# Fitting a minibinder to a Seleniivibrio gamma-glutamylcyclotransferase family protein

This site mixes aromatic rings with acidic side chains and exposed backbone. A binder has to cover the rings while providing for the polar groups it takes out of water. The target is a gamma-glutamylcyclotransferase family protein from Seleniivibrio, possibly a single domain of it. The binder has 63 residues and presents two helices and their connecting loop.

Target sequence: MKKIFVYGSLMSGLDTDGNMNGAKLVHADCRTLHKYAMYIYEDYPFIFEGRSNYQIKGELYEVPADVLKHLDAYEGDFYFRKLAEIECGEETVSAFVYFGRGHFFGMKEVKGGDYRAFRGKDGN

Starting binder: MTEEERRVNLHQLRKYEVILRAQEAQLERAARDPSFKIDSPRPEEDYRWAFERYEALKAKLFR

The two are predicted to dock like this:
């Protein structure tokens, strides 16, 4: 089992294709320790190092190796995966995070780094 | 390829289409409006990166 932090369409209630089937939701209300920037093409969010705007809100999962392999294929060349520090309540843990590669322009910023609130009418 | 692999690849293809559409709109606007600035130091290199990957994936799917 590997820890992964997700901040986009893989979050609970948003994963309509079942990409997280077999994963265990550990903490539903987490944020990155460090600040990043979140941008979006339509429904596809990306976070980037180098612009330290806000902590990224998301969820922490534990995933078996076969799910992680699927997620790497699903995310494809748009992202790279690296460890980052995640705050979950009073605890901080190391988890994998998908960061955007640096080949993108024409995106909209998701100010505040909260994809669920951006997608939702009432910000839930 | 398997049905699962095909589904993942079609997901990737749709993502490339969205990215390229957004980038093409920016490049077109910059070409006609000198005051419009693209937030990239090398937007044509970024576009080529995405376009080449889109074409390769399309060839894989529809050869």

All structures and shifts in binding here come from computation, not measurement. Each variant is built on the running best and compared with it, beginning with the starting binder.

## Q to V at position 23, W to K at position 49

Flagging the V23 and K49 variant: probably far looser than the running best. In the starting binder, Q23 on the first helix hydrogen-bonds to target Y41 and the H103 backbone and lies against F105. Binder W49, on the second helix, covers target D77, R101, H103 and F104 and hydrogen-bonds to H103.

The variant cannot be placed reliably on the target, so its contacts are unknown. Removing an amide and a broad ring together plausibly costs two anchors.

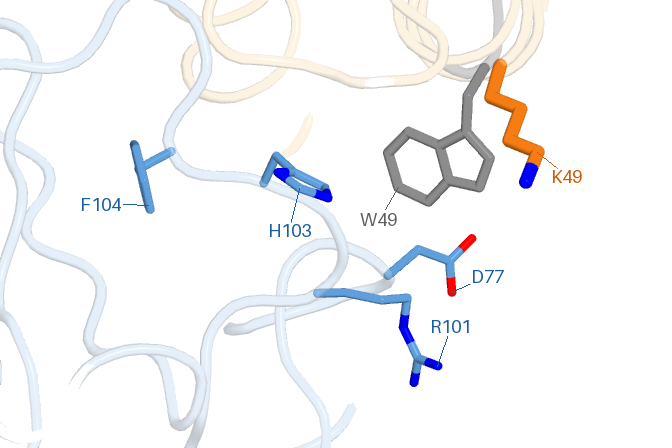
W to K at position 49 near target D77, R101, H103 and F104, with the old side chain gray, the new one orange and target residues blue. Dashes in these pictures mark polar contacts in a single prediction; the text counts only contacts that most of the models share.

## Q to M at position 23, P to T at position 43

By the model's reckoning, the M23 and T43 variant is a weaker binder than the running best. Methionine reaches target F104 and F105 but cannot reproduce glutamine's hydrogen bonds. On the second helix, threonine touches target F105 as proline does. Binder K15 gains a hydrogen bond to the target Y74 backbone, while binder D46 and W49 stop packing against target H103. The missing amide is a likely cost, though its effect is not isolated.

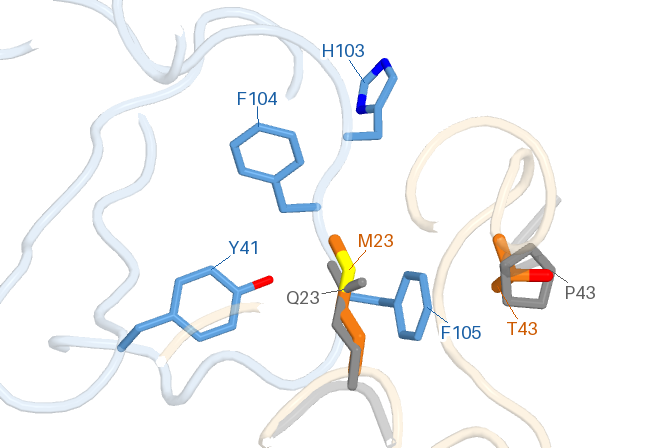
Q to M at position 23 and P to T at position 43, with target Y41, H103, F104 and F105.

## V to I at position 8, K to I at position 15

Once I8 and I15 are introduced, the binder is predicted to become tighter. Both sit on the first helix. Valine at 8 touches only target A73, whereas the longer isoleucine also reaches H70 and Y74. At 15, isoleucine keeps lysine's contacts with target Y44 and F78 and gives up the salt bridge to E75.

Nonpolar side chains may suit these rings well enough to outweigh that charge pair, though neither change can take sole credit. Both carry forward into the new running best.

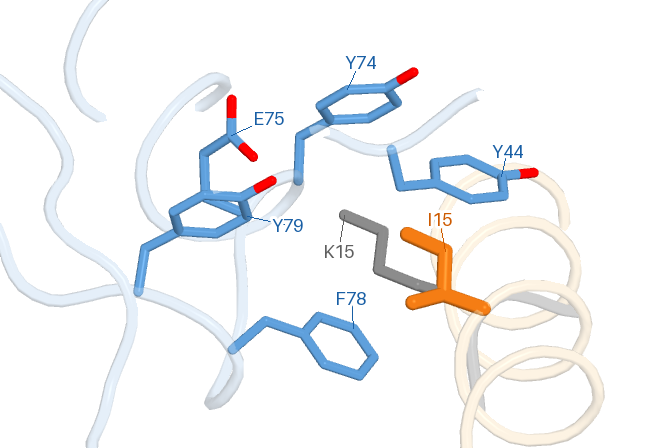
K to I at position 15, with target Y44, Y74, E75, F78 and Y79.

## I to K at position 15, D to S at position 39

Incorporating K15 and S39 is expected to reduce affinity. Lysine restores the salt bridge to target E75. In the binder's loop, serine loses aspartate's salt bridge to target R51 and only grazes F105. Binder W49 also loses its hydrogen bond to target H103. The result fits a preference for isoleucine between target Y44 and F78, but the loop change could contribute.

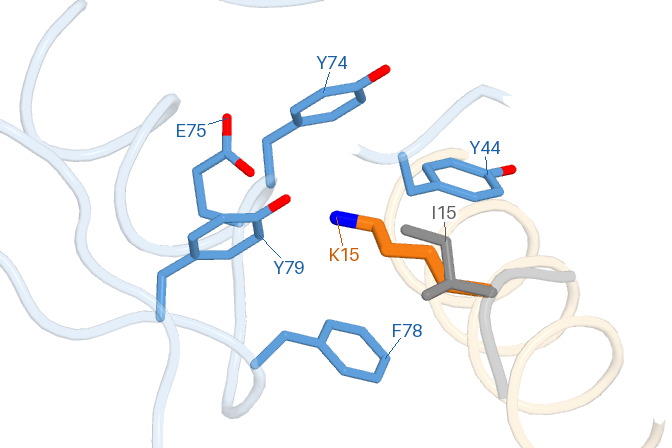
I to K at position 15, with target Y44, Y74, E75, F78 and Y79.

## Q to M at position 23, P to T at position 43, with I8 and I15 present

On this background, M23 and T43 likely make the binder far looser than the running best. Both touch only target F105, and glutamine's hydrogen bonds disappear again. Binder H11 loses its hydrogen bond to target Y74, and binder W49 lets go of target H103. A new hydrogen bond from binder Y16 to target D77 apparently does not compensate.

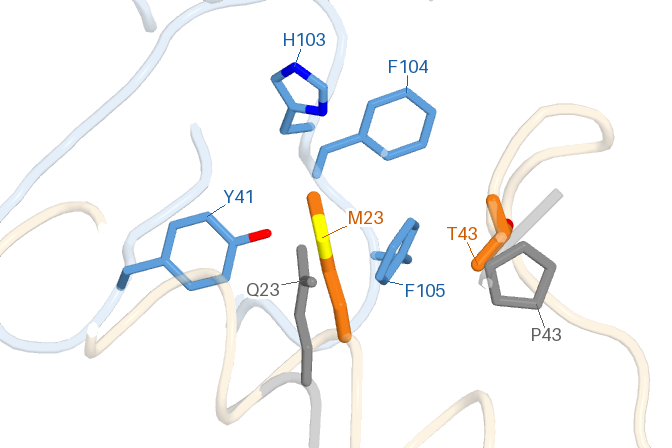
Q to M at position 23 and P to T at position 43, beside target Y41, H103, F104 and F105.

## Q to H at position 12, V to A at position 18

Against the target, H12 and A18 make for a better binder in the prediction. In the running best, Q12 hydrogen-bonds to the target A73 backbone and rests on F78. Histidine keeps both contacts and adds a bond to the Y74 backbone. Further along the first helix, alanine touches target Y41, E42 and Y44, where valine reaches only the first two.

The imidazole may hold its polar group more firmly, and the smaller alanine may let the helix settle closer. Both changes join I8 and I15 in the running best.

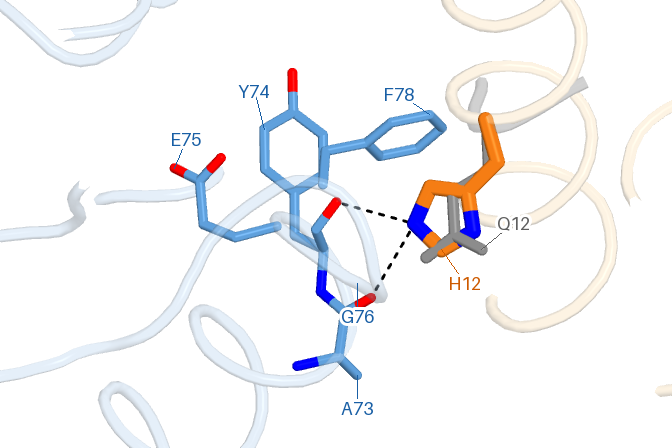
Q to H at position 12, with target A73, Y74, E75, G76 and F78.

## H to N at position 12, Q to M at position 23

Flagging the N12 and M23 variant: probably much looser than the running best. Asparagine stays against target F78 but makes neither of histidine's hydrogen bonds to the backbone. Methionine lies on target F104 and F105 without the bond to Y41. Losing polar attachments at two separated points on the first helix could explain the large drop.

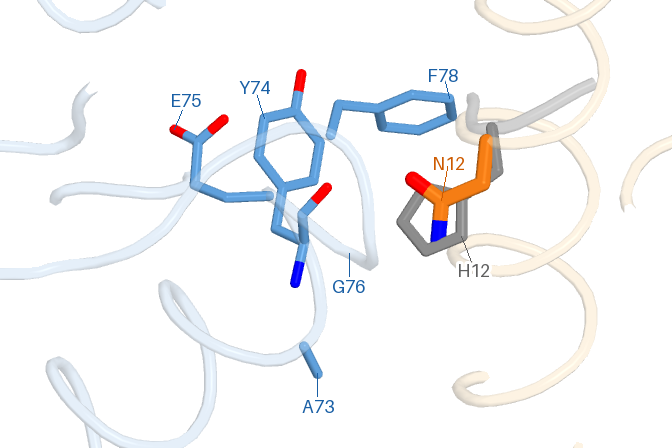
H to N at position 12, with target A73, Y74, E75, G76 and F78.

## Y to H at position 16, A to E at position 18

By the model's reckoning, the H16 and E18 variant binds more weakly than the running best. Histidine retains tyrosine's contact with target F78. Glutamate hydrogen-bonds to the backbone of target E42 and D43, but it brings a negative charge close to both acids and loses alanine's contact with Y41. Repulsion is a reasonable suspect, and the smaller ring at 16 may also matter.

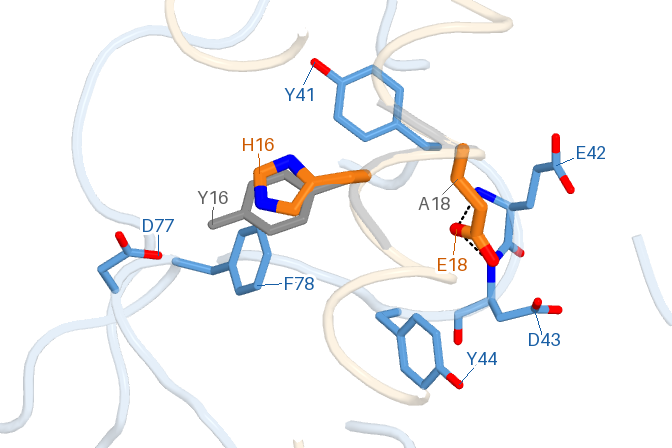
A to E at position 18 and Y to H at position 16, with target Y41, E42, D43, Y44, D77 and F78.

## L to F at position 13, Q to H at position 26

Once F13 and H26 are introduced, predicted binding is neither tighter nor weaker. Neither leucine nor phenylalanine at 13 engages the target consistently. Late in the first helix, histidine at 26 lies against target F105 and G106 just as glutamine does. The new rings find no new partners, and the running best stands.

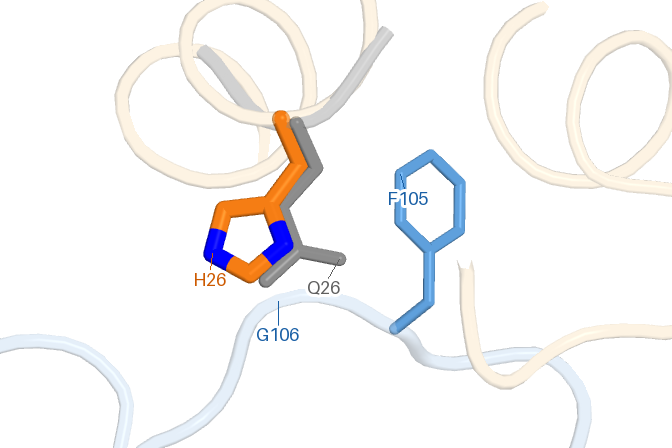
Q to H at position 26, with target F105 and G106.

## Q to H at position 26, D to V at position 46

Incorporating H26 and V46 is not expected to alter affinity appreciably. Histidine again preserves the contacts with target F105 and G106. On the second helix, aspartate at 46 touches target H103 and F105, while valine keeps only F105. That contact with H103 seems dispensable, and neither change is kept.

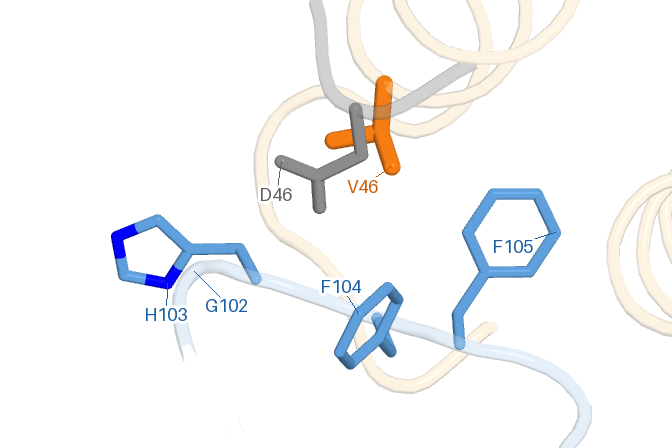
D to V at position 46, with target G102, H103, F104 and F105.

## R to K at position 21, Q to T at position 26

K21 and T26 likely leave the binder about as tight as the running best. Arginine on the first helix forms a salt bridge with target E42, which lysine merely brushes. Threonine still meets target F105 and G106. Binder D39 trades its salt bridge to target R51 for contact with F105 and a hydrogen bond to the G106 backbone, and binder Y47 also reaches F105. Either the two bridges contribute little or the new contacts offset them. The running best stays.

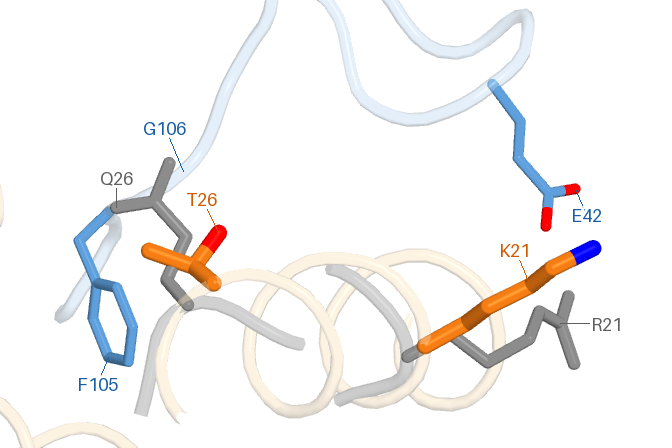
Q to T at position 26 and R to K at position 21, with target E42, F105 and G106.

## H to Q at position 11, I to Y at position 19

Against the target, Q11 and Y19 make for a far worse binder in the model. Histidine at 11 packs against and hydrogen-bonds to target Y74, whereas glutamine turns to Y44. Isoleucine at 19 sits among target Y41, F78 and F104. Tyrosine loses F78 while gaining hydrogen bonds to Y41 and the backbone of H103 through F105.

Binder I8 meanwhile leaves target H70 and A73, and binder H12 loses its bond to A73. The bulkier ring or the lost hold on Y74 may displace the start of the helix.

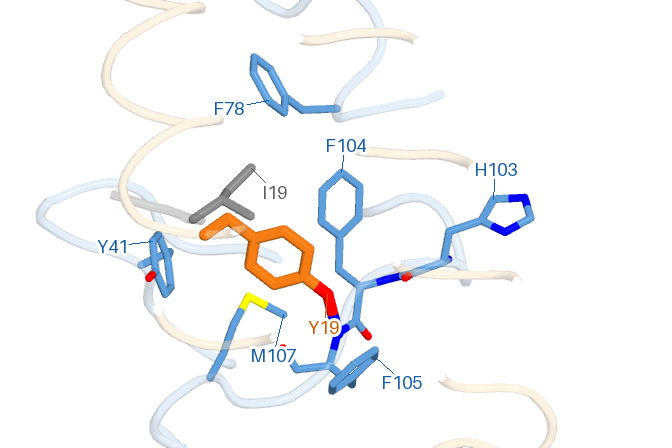
I to Y at position 19, with target Y41, F78, H103, F104, F105 and M107.

## Q to E at position 26, D to P at position 46

Flagging the E26 and P46 variant: probably indistinguishable from the running best. Glutamate keeps glutamine's contacts with target F105 and G106. Proline, like valine before it, holds target F105 and releases H103, while binder W49 picks up target F78. Both positions appear to accept varied chemistry, and neither change carries forward.

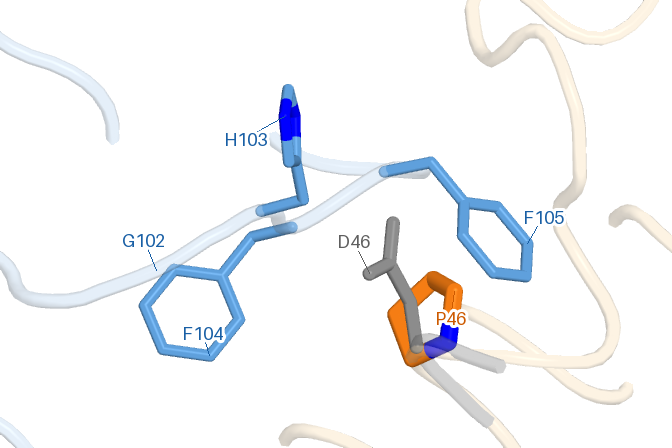
D to P at position 46, with target G102, H103, F104 and F105.

## A to I at position 18, P to L at position 43

By the model's reckoning, the I18 and L43 variant is a weaker binder than the running best. Isoleucine meets the same target residues as alanine, Y41, E42 and Y44, and leucine still touches F105. Elsewhere, binder I8 loses target H70, and binder Q23 and Q26 lose target F105, although binder R14 gains a salt bridge to target E42. Added bulk at either position may shift how the helices sit.

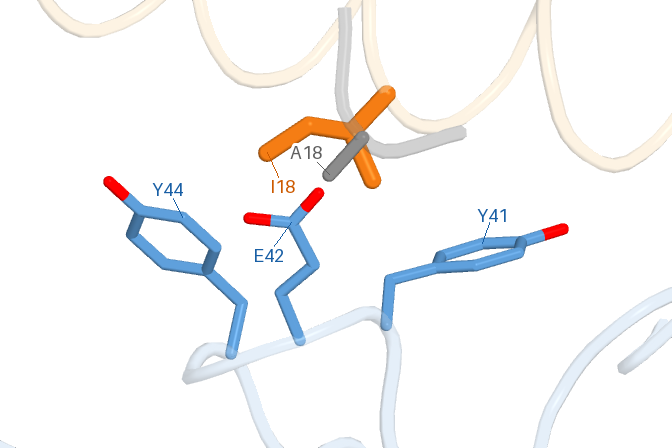
A to I at position 18, with target Y41, E42 and Y44.

## R to V at position 14, W to D at position 49

Once V14 and D49 are introduced, the binder is predicted to become weaker. On the first helix, valine settles against target Y44, which arginine only skims. Aspartate at 49 has no lasting partner, leaving target H103 and F104 without tryptophan's cover, and binder D46 also loses target H103. The missing indole is the more evident explanation.

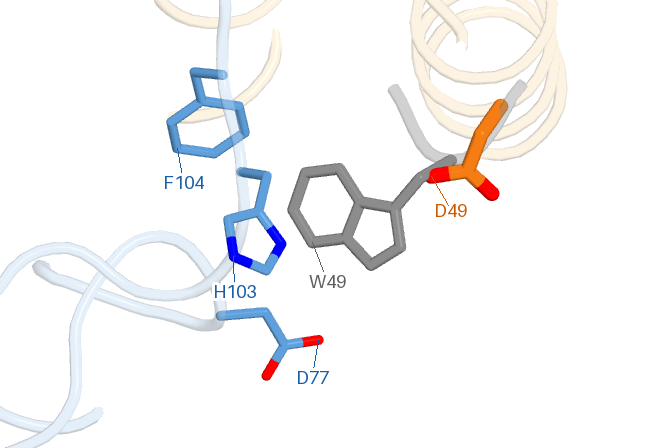
W to D at position 49, with target D77, H103 and F104.

## H to N at position 12, A to T at position 18

Incorporating N12 and T18 is predicted to reduce affinity. Asparagine keeps target F78 and the bond to the A73 backbone but misses Y74, perhaps because it is shorter than histidine. Threonine retains alanine's three neighbors, so the contacts do not show whether its added branch carries a cost.

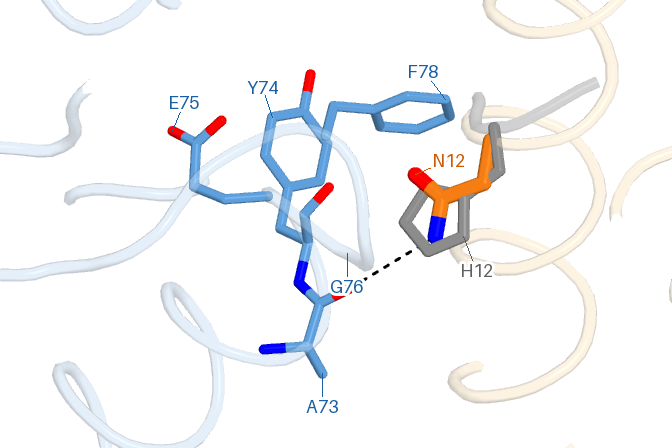
H to N at position 12, beside target A73, Y74, E75, G76 and F78.

## A to T at position 18, S to L at position 40

T18 and L40 likely make the binder looser than the running best. Threonine touches target E42 and Y44 but loses Y41. In the binder's loop, leucine adds target H103 to serine's contact with F105. Binder I8 loses target H70, and binder D39 loses its salt bridge to target R51. Crowding at 18 would fit the other replacements of alanine, although each comes with a second change.

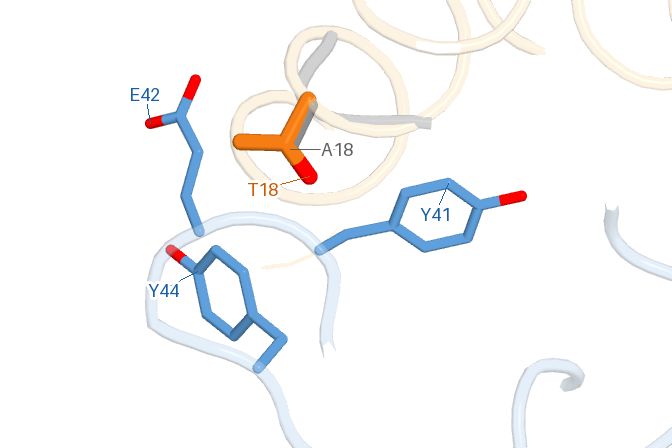
A to T at position 18, with target Y41, E42 and Y44.

## The resulting design and what the target favors

The overall best carries V to I at position 8, Q to H at position 12, K to I at position 15 and V to A at position 18. It is predicted to bind far better than the starting binder, with a confidently modelled interface.

Final binder: MTEEERRINLHHLRIYEAILRAQEAQLERAARDPSFKIDSPRPEEDYRWAFERYEALKAKLFR

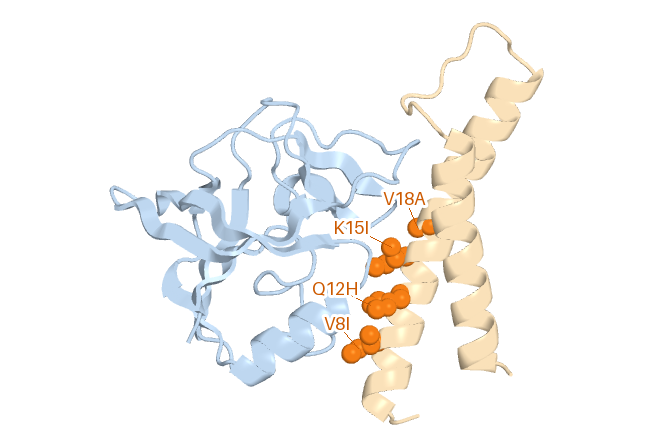
The final complex, with the target pale blue, the binder pale orange and the changed side chains as orange spheres.

The predictions favor a first helix that combines compact nonpolar side chains with well-placed hydrogen bonds, though paired changes make each position's preference an inference. Isoleucine suits binder position 8 against target H70 and A73, position 15 against Y44 and F78, and position 19 among Y41, F78 and F104. Histidines at binder positions 11 and 12 engage target Y74 and the neighboring backbone, and glutamine at 23 bonds to target Y41. Position 18 does best with the small alanine.

From the second helix, the predictions favor tryptophan at 49 over target H103 and F104, and proline at 43 among the residues surrounding target F105. Binder positions 13, 26 and 46 tolerate the replacements tried. The models argue against bulk or negative charge at 18, a large ring at 19, asparagine at 12, a nonpolar side chain at 23 and a charged one at 49. An added salt bridge or hydrogen bond does not by itself signal tighter predicted binding on this surface.